# Tuning a nanobody against an Actinomadura mCpol domain

The target is an mCpol domain-containing protein from Actinomadura.

Target sequence: MMYAHFDGDDIGPKLELMLLDDDDDSARSYSHSISQALAWVREYMTNKGATVVVAGGDDLVARWPSNFVTIDDIEYMRSGFFETCGRTLSVGVGSRASEAASNLRRAKLQGKNQIVSAVVSFNQG

Starting nanobody, numbered sequentially along the chain: QVQLQESGGGLVQAGGSLRLSCVASGRTFILIAIVWFRQAPGKERKFVAAINRKITLYAESVKGRFTISRDNAKNTVHLQMNSLKPEDTAVYYCHSTSIDPRDSYWGKGTQVTVSS

This is the structural model for those sequences.
Amino acid sequence: MMYAHFDGDDIGPKLELMLLDDDDDSARSYSHSISQALAWVREYMTNKGATVVVAGGDDLVARWPSNFVTIDDIEYMRSGFFETCGRTLSVGVGSRASEAASNLRRAKLQGKNQIVSAVVSFNQG
Amino acid sequence: QVQLQESGGGLVQAGGSLRLSCVASGRTFILIAIVWFRQAPGKERKFVAAINRKITLYAESVKGRFTISRDNAKNTVHLQMNSLKPEDTAVYYCHSTSIDPRDSYWGKGTQVTVSS
């Protein structure tokens, strides 16, 4: 069983700046685009046979049996999120939910906009 | 409407370089993200690199070898491909979903062939 934790990068700071600038039309459009981008990622994961464990406002936790979701799939989902809302996703991958969360934290600390995984078979393909 | 056209493909030996261009036309080019995908014979399209106004994104298999860049004055996105490998052989497509996410725009593709 493999797990991934997806988290949008710098979602809150960009929204906060729009509201500080009294640009609530842009804030509404941006917030909607984030929701659309995450919904698209969730649907893609479900169509690949993954189970969505948590769906938050700017994050997603999913699990799947080995080889149902590949690194190419995760890169495709990161590209679709980027194309839909203009922000990046950081992703942590592991054999347990806690390992996926720890790898996500590492991705965030290492500069965001990346995948971190300790599972050798996933990283090779 | 957005129209995309790729150019710059060709045959190159392993270790060589190519520079691809994607020329976009339409009202919203400056605001859109451009994504490069590639498709090898008999395989699914795979993500390569993407750029919007200030953010870039790369597939792990090309990171450090490929550089995506944008020339807004010419409505062009470039993909500089260095240290090419035979596994980079594919048709390369540029793509955008533009303002309306239901609208998907693909270029016709440009062939890249890397010989060993």
């Amino acid at each position: 069983m493999m797990y991934a934790h997806f988290d949008g990068d710098d979602i809150g700071p960009k929204l906060e700046l729009m509201l500080l600038d009294d640009d609530d039309d842009s804030a509404r459009s941006y917030s909607h685009s984030i929701s659309q981008a995450l919904a698209w990622v969730r649907e893609y994961m479900t169509n690949k046979g993954a189970t969505v464990v948590v769906a938050g406002g700017d994050d997603l936790v999913a699990r799947w049996p080995s080889n149902f979701v590949t690194i190419d799939d995760i890169e495709y989902m990161r590209s679709g999120f980027f194309e839909t809302c203009g922000r990046t996703l950081s992703v942590g991958v592991g054999s347990r939910a806690s390992e996926a969360a720890s790898n996500l934290r590492r991705a965030k600390l290492q500069g965001k906009n990346q995948i971190v995984s300790a599972v050798v078979s996933f990283n090779q393909g | 409407q957005v129209q995309l056209q790729e150019s710059g493909g060709g045959l190159v030996q392993a270790g060589g370089s190519l520079r691809l261009s994607c020329v976009a036309s339409g009202r919203t080019f400056i605001l859109i993200a451009i994504v490069w995908f590639r498709q090898a014979p008999g395989k699914e399209r795979k993500f390569v690199a993407a750029i919007n106004r200030k953010i870039t994104l790369y597939a792990e298999s090309v990171k450090g070898r490929f550089t995506i860049s944008r020339d807004n004055a010419k409505n062009t996105v470039h993909l500089q491909m260095n240290s090419l490998k035979p596994e980079d052989t594919a048709v390369y497509y540029c793509h955008s979903t533009s303002i309306d996410p239901r609208d998907s725009y693909w270029g016709k593709g440009t062939q890249v062939t890397v010989s060993s």

All the structures and outcomes here are computed predictions, and none has been tested at the bench.

## Round 1: Ser96 and Pro101

In the binder's CDR3 loop, Ser96 grazes target Glu83, while Pro101 has no lasting contact. In which direction does swapping serine 96 to histidine and proline 101 to tyrosine push predicted binding?

Result: Steeply downward. The starting design remains the parent, the best so far and the base for the next swaps.

No reliable bound position emerges. Neither old residue touches much, so lost contacts don't explain the drop. The larger rings may crowd or reshape the loop.

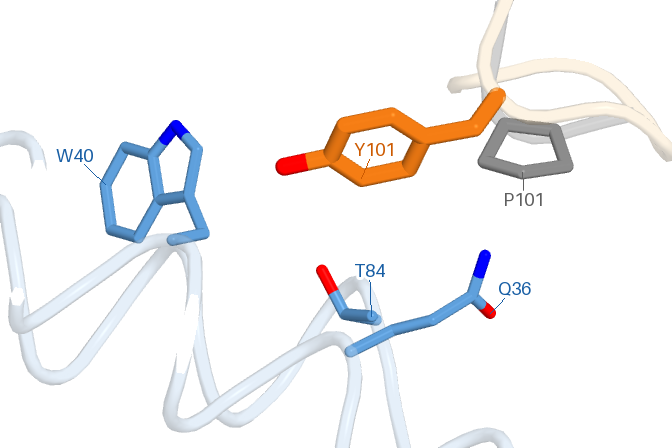
Proline 101 to tyrosine, overlaid on the parent's pose, with the old side chain in gray, the new one in orange and target Gln36, Trp40 and Thr84 in blue. The close-ups each come from a single predicted structure, whose polar contacts are dashed; the text goes by what most predictions agree on, which may be fewer bonds.

## Round 2: Val35 and Asn52

Binder Val35 rests against target Glu83. Binder Asn52 lies against target Phe82 and hydrogen-bonds to the target backbone at Gly86. Would swapping valine 35 to histidine and asparagine 52 to tyrosine make a stronger or a weaker candidate?

Result: Much weaker, the prediction suggests.

The variant cannot be placed with confidence. Both swaps put rings where smaller side chains already meet the target, so crowding is plausible.

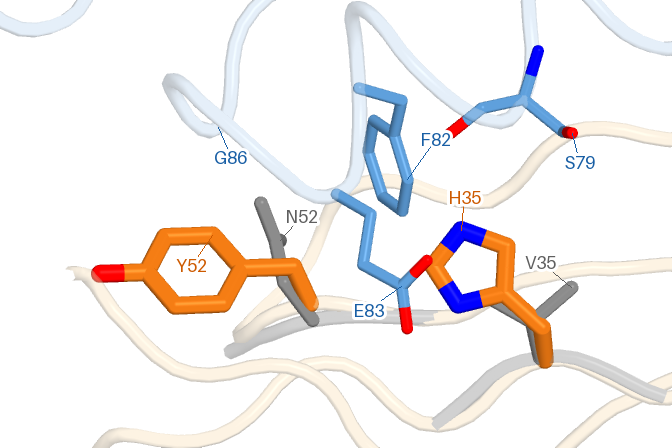
Asparagine 52 to tyrosine and valine 35 to histidine on the parent's pose, near target Phe82, Glu83 and Gly86.

## Round 3: Ile55, Leu57 and Ala59

In the binder's CDR2 loop, Ile55 touches target Phe82, Leu57 touches target Arg78 and Phe82, and Ala59 brushes target Glu75. Does swapping isoleucine 55 to methionine, leucine 57 to methionine and alanine 59 to aspartate leave affinity intact?

Result: No, predicted affinity drops sharply.

No convincing complex forms. Aspartate may be repelled by target Glu75, and flexible methionines may fit less snugly than the branched side chains they replace.

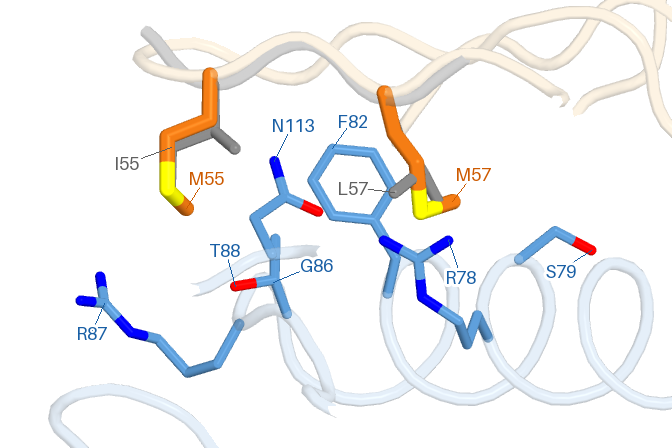
Leucine 57 and isoleucine 55 to methionine on the parent's pose, near target Arg78, Phe82 and Thr88.

## Round 4: Ile55 and Thr97

Binder Ile55 sits on target Phe82, and binder Thr97 only just reaches target Glu83. With isoleucine 55 to asparagine and threonine 97 to leucine, is the variant going to bind worse?

Result: No, it is predicted to bind better, and it becomes the parent.

Asn55 keeps target Phe82 and adds Thr88, while Leu97 settles against target Glu83. Either gain could account for the improvement, which comes even though binder Lys54 now lies near another positive charge, target Lys14.

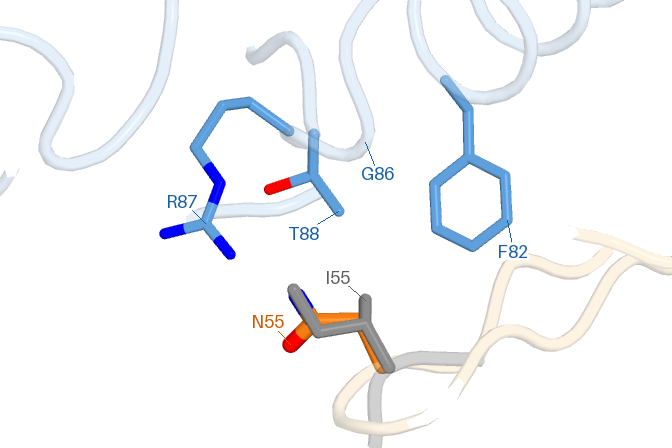
Isoleucine 55 to asparagine, with target Phe82, Gly86, Arg87 and Thr88.

## Round 5: Asn52 and Leu57

Binder Asn52 holds target Phe82 and Gly86, and binder Leu57 now spans target Arg78, Ser79 and Phe82. How should a variant with asparagine 52 to isoleucine and leucine 57 to isoleucine rank against the parent?

Result: Far below it in predicted binding.

Its placement is uncertain. An isoleucine side chain cannot hydrogen-bond to target Gly86, and at 57, branching closer to the backbone may spoil the fit.

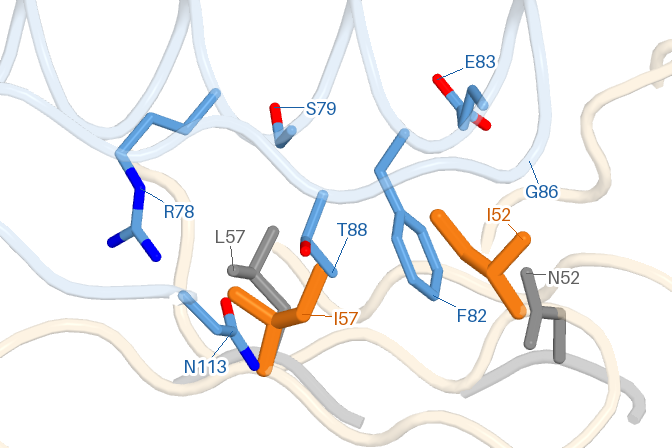
Leucine 57 and asparagine 52 to isoleucine on the parent's pose, near target Arg78, Phe82 and Gly86.

## Round 6: Asn52, Lys54 and Asn55

Binder Asn52 and Asn55 share target Phe82, also reaching target Gly86 and Thr88 respectively, while binder Lys54 sits near target Lys14. Which way do asparagine 52 to tyrosine, lysine 54 to tyrosine and asparagine 55 to isoleucine push modelled binding?

Result: A long way down.

There is no dependable pose to inspect. Any relief from removing the positive charge is probably outweighed by giving up the asparagines' contacts.

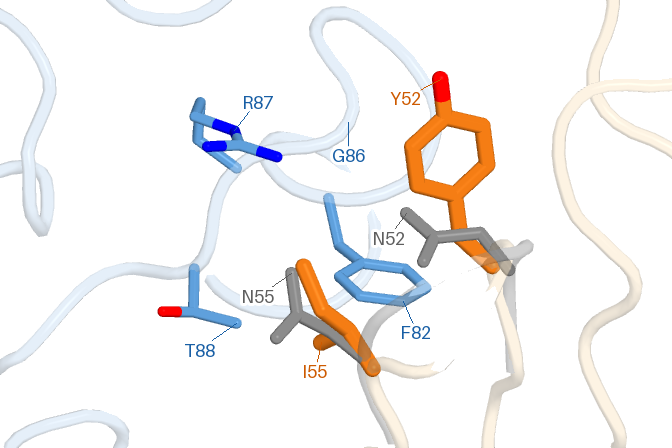
Asparagine 52 to tyrosine and asparagine 55 to isoleucine on the parent's pose, near target Phe82, Gly86 and Thr88.

## Round 7: Asn52, Tyr58 and Leu97

Binder Asn52 meets target Phe82 and Gly86, binder Tyr58 skims target Arg78, and binder Leu97 leans on target Glu83. Would asparagine 52 to serine, tyrosine 58 to serine and leucine 97 to glycine give a stronger or a weaker candidate?

Result: Far weaker, as modelled.

The binder finds no clear seat. All three side chains shrink, probably costing packing, and serine, though polar, may be too short to reach target Gly86.

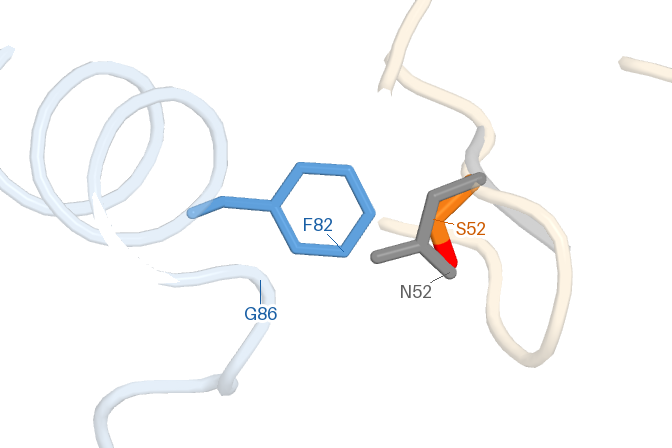
Asparagine 52 to serine on the parent's pose, beside target Phe82 and Gly86.

## Round 8: Arg53 and Asn55

Binder Arg53 has no consistent partner, while binder Asn55 touches target Phe82 and Thr88. Does swapping arginine 53 to aspartate and asparagine 55 to tyrosine leave affinity unchanged?

Result: No, predicted affinity actually increases. This is the new parent.

Tyr55 keeps both contacts and also lies against target Arg87, forming a hydrogen bond with it. A broad ring with a polar tip seems well suited to this mixed surface. Asp53 makes no regular contact, though the loop's reduced positive charge could help too. Meanwhile, binder Lys54 is no longer close to target Lys14, and binder Leu57 loses target Ser79.

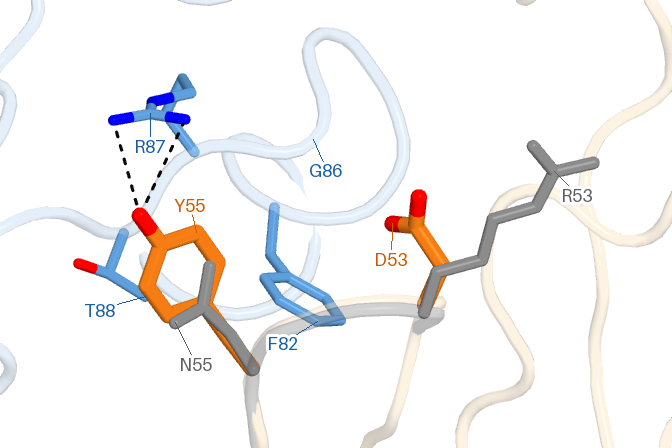
Asparagine 55 to tyrosine and arginine 53 to aspartate, with target Phe82, Arg87 and Thr88.

## Round 9: Ala33 and Ser96

Binder Ala33, in CDR1, nestles against target Phe82 and Glu83, and binder Ser96 grazes that same glutamate. With alanine 33 to glycine and serine 96 to leucine, is binding going to be worse?

Result: Yes, it is predicted to be much worse.

Neither new residue stays in touch with the target. Alanine's methyl group probably fills a small space that glycine leaves empty, although Leu96 may share the blame.

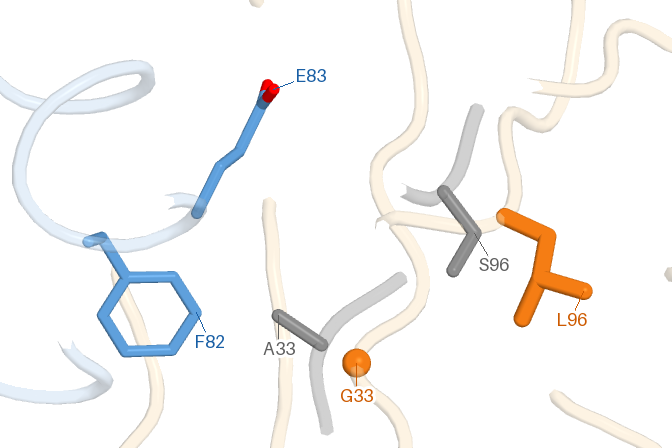
Alanine 33 to glycine and serine 96 to leucine, with target Phe82 and Glu83.

## Round 10: Ala50 and Tyr55

Binder Ala50 and Tyr55 both meet target Phe82, and the tyrosine also engages target Arg87 and Thr88. Where should a variant with alanine 50 to methionine and tyrosine 55 to leucine rank?

Result: Far below the parent in computed binding.

No trustworthy pose appears. Methionine may be too large beside target Phe82, and leucine has no hydroxyl to offer target Arg87.

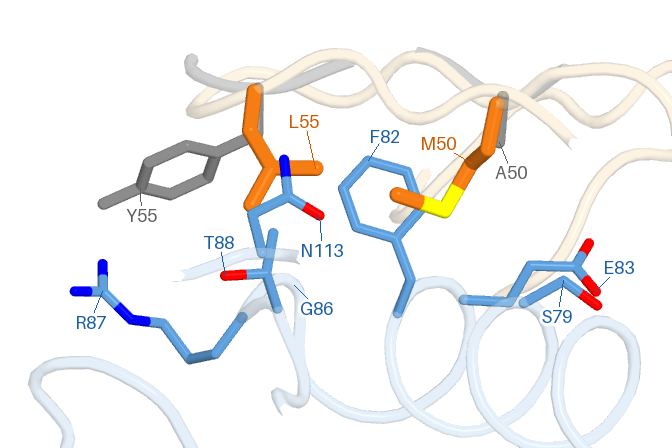
Tyrosine 55 to leucine and alanine 50 to methionine on the parent's pose, near target Phe82, Arg87 and Thr88.

## Round 11: Tyr55 and Ser96

Binder Tyr55 covers target Phe82, Arg87 and Thr88, while binder Ser96 brushes target Glu83. In which direction do tyrosine 55 to histidine and serine 96 to arginine push predicted binding?

Result: Downward.

His55 retains target Phe82 and Thr88 but loses both the packing and the hydrogen bond with Arg87, a likely cause of the decline. Despite its opposite charge, Arg96 only skims target Glu83.

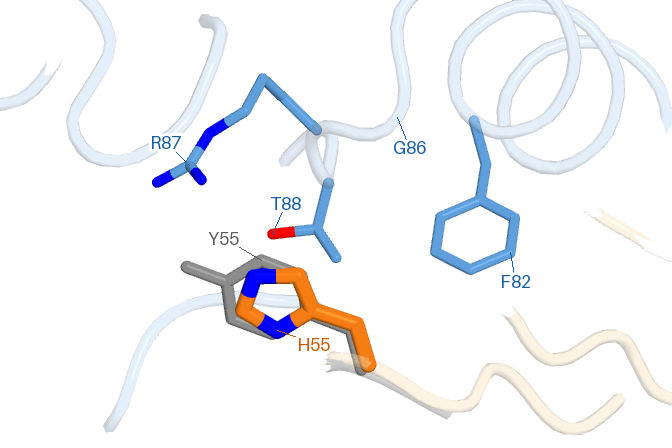
Tyrosine 55 to histidine, with target Phe82, Arg87 and Thr88.

## Round 12: Leu57 and His95

Binder Leu57 rests on target Arg78 and Phe82, and binder His95 hydrogen-bonds to target Glu83. Would leucine 57 to arginine and histidine 95 to leucine make a stronger or a weaker candidate?

Result: Much weaker, by prediction.

The binder adopts a different pose. Arg57 touches target Phe82 and forms a salt bridge with target Glu83, while Leu95 meets target Tyr76. The new charge pair apparently cannot make up for the original fit and the histidine's hydrogen bond.

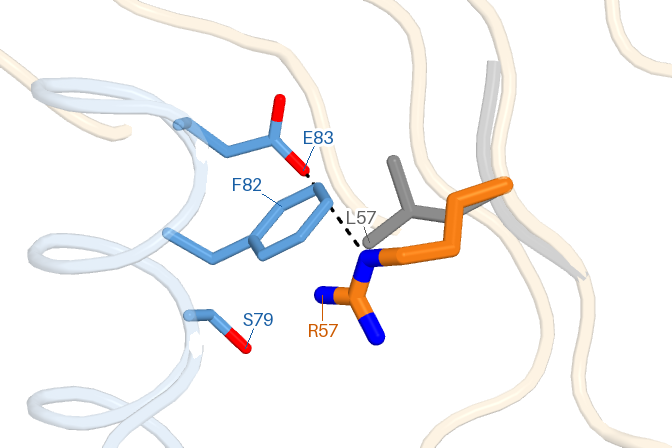
Leucine 57 to arginine, with the parent overlaid on the new pose, near target Ser79, Phe82 and Glu83.

## Round 13: Ala33 and Pro101

Binder Ala33 contacts target Phe82 and Glu83, and binder Pro101 now lightly touches target Gln36 and Thr84. Does affinity survive alanine 33 to methionine and proline 101 to leucine intact?

Result: No, computed affinity falls steeply.

Met33 keeps the same partners and Leu101 presses on target Thr84, so the contacts don't explain the loss. A tight fit at 33 or an altered CDR3 shape could be responsible.

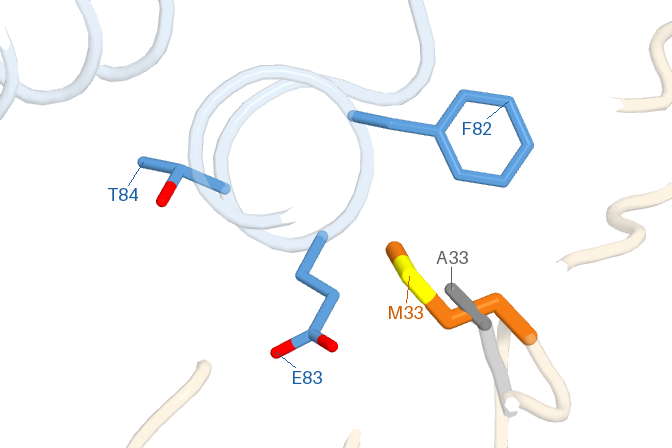
Alanine 33 to methionine, with target Phe82, Glu83 and Thr84.

## Round 14: Asn52 and Ala59

Binder Asn52 engages target Phe82 and Gly86, while binder Ala59 just reaches target Glu75. With asparagine 52 to proline and alanine 59 to threonine, will the variant bind worse?

Result: Yes, far worse in the prediction.

The complex is poorly defined. Proline cannot donate a hydrogen bond to target Gly86 and may distort CDR2. The threonine's share is unknown.

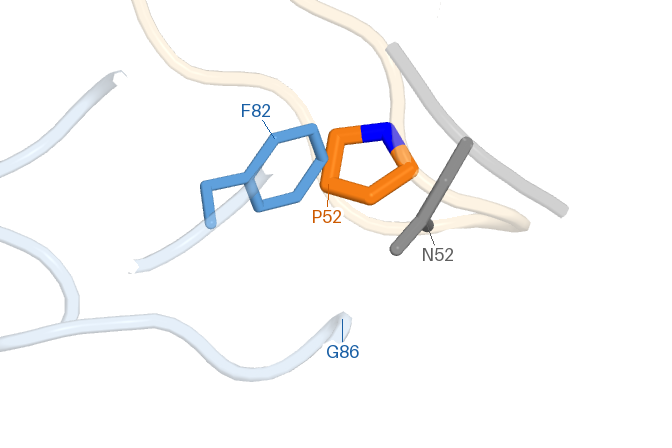
Asparagine 52 to proline on the parent's pose, beside target Phe82 and Gly86.

## Round 15: Asn52 and Leu97

Binder Asn52 sits against target Phe82 and bonds to target Gly86, and binder Leu97 lies against target Glu83. How should asparagine 52 to glutamate with leucine 97 to isoleucine rank?

Result: Far beneath the parent in expected binding.

No pose can be trusted. Charged glutamate lacks asparagine's hydrogen-bond donor and would suit a backbone carbonyl poorly. Isoleucine may also fit less well at 97.

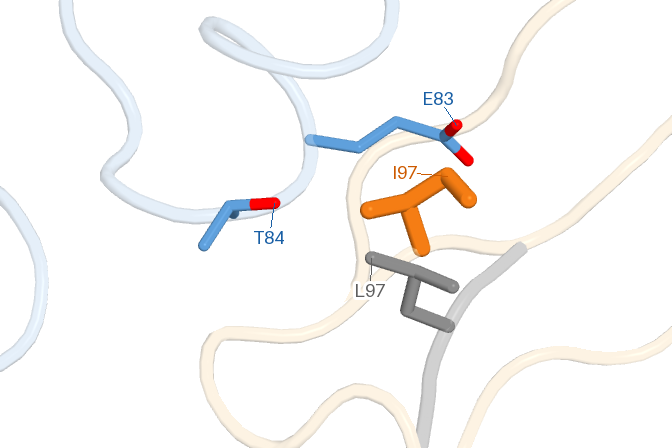
Leucine 97 to isoleucine on the parent's pose, beside target Glu83 and Thr84.

## Round 16: Thr56 and Ser96

Binder Thr56 hydrogen-bonds through its backbone to target Asn113, and binder Ser96 grazes target Glu83. Which way do threonine 56 to valine and serine 96 to aspartate move predicted binding?

Result: Sharply downward.

The binder's position is unresolved. Valine could in principle keep a backbone bond, so repulsion between Asp96 and target Glu83 is a tempting explanation, though neither swap is tested alone.

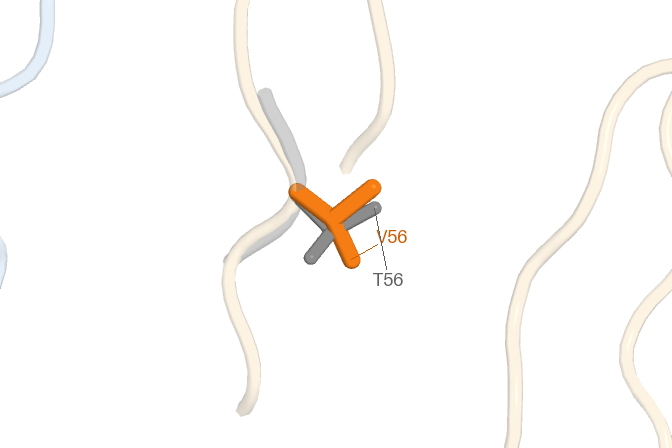
Threonine 56 to valine on the parent's pose, with no target residue near enough to draw.

## Round 17: Lys54, Pro101 and Arg102

Binder Lys54 sits near the like charge of target Arg87. Binder Pro101 brushes target Gln36 and Thr84, and binder Arg102 has no lasting partner. Would lysine 54 to glutamate, proline 101 to glycine and arginine 102 to lysine give a stronger or a weaker candidate?

Result: Stronger, the prediction suggests, and it takes over as parent.

Glu54 forms salt bridges with target Lys14 and Arg87, while Gly101 and Lys102 make no persistent contact. Turning repulsion into attraction is the likeliest reason, though the CDR3 swaps may contribute.

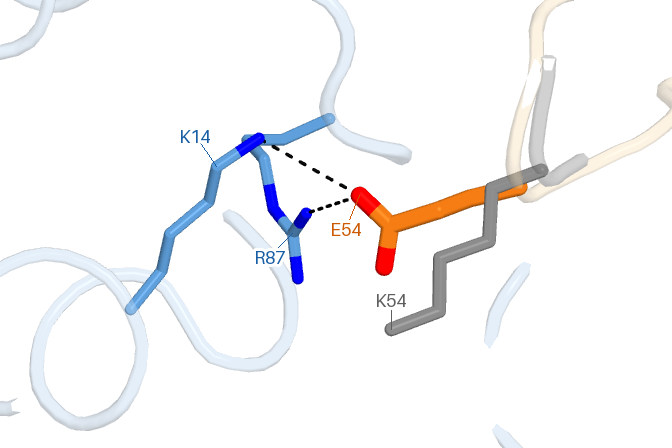
Lysine 54 to glutamate, with target Lys14 and Arg87.

## Round 18: Ile51, Ser96 and Leu97

Binder Ile51 skims target Phe82. Binder Ser96 touches target Glu83 lightly, and binder Leu97 does so more fully. Do isoleucine 51 to leucine, serine 96 to tyrosine and leucine 97 to arginine leave affinity intact?

Result: No, predicted affinity drops, and the parent stays.

Leu51 still skims target Phe82, Tyr96 loses touch, and Arg97 lies against target Glu83 without a salt bridge. These small differences don't clearly explain the decline.

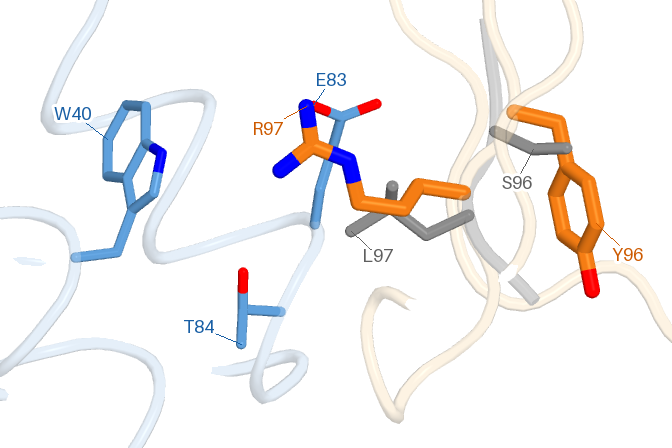
Leucine 97 to arginine and serine 96 to tyrosine, with target Trp40, Glu83 and Thr84.

## What this target wants

The best design is the round 17 variant, predicted to bind far better than the start and with a confidently modelled interface. It carries Leu97 from round 4, Asp53 and Tyr55 from round 8, and Glu54, Gly101 and Lys102 from round 17.

Final sequence: QVQLQESGGGLVQAGGSLRLSCVASGRTFILIAIVWFRQAPGKERKFVAAINDEYTLYAESVKGRFTISRDNAKNTVHLQMNSLKPEDTAVYYCHSLSIDGKDSYWGKGTQVTVSS

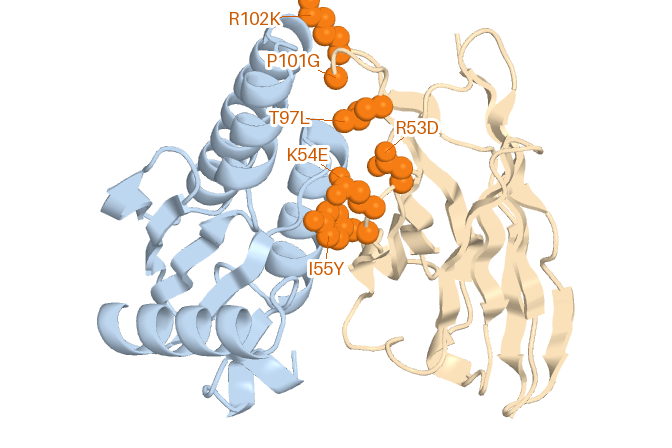
The final complex, with the target in pale blue, the binder in pale orange and side chains that differ from the start as orange spheres.

The predictions favor a close fit around target Phe82, supplied by binder Ala33, Ala50, Asn52, Tyr55 and Leu57. Next along that helix, target Glu83 takes nonpolar packing from binder Ala33, Val35 and Leu97, plus a hydrogen bond from binder His95. The binder's framework extends the grip: Phe37 meets target Tyr76, Phe47 covers target Glu75 and Ser79, and Lys46 forms a salt bridge with target Asp72. The backbones of binder Thr56 and Glu60 hydrogen-bond to target Asn113 and Glu75, respectively.

In the binder's CDR2, the predictions favor asparagine at 52 for the backbone of target Gly86, a negative charge at 54 for target Lys14 and Arg87, and a hydrogen-bonding aromatic at 55 long enough to reach target Arg87.

Because swaps always come in groups, the warnings are inferences. The predictions disfavor replacing binder Asn52 or Leu57, resizing the alanines beside target Phe82, and putting anything larger than serine at binder position 96. Nor do they reward simply placing an arginine near target Glu83. They favor keeping the snug center as it is and matching shape and charge around its edge.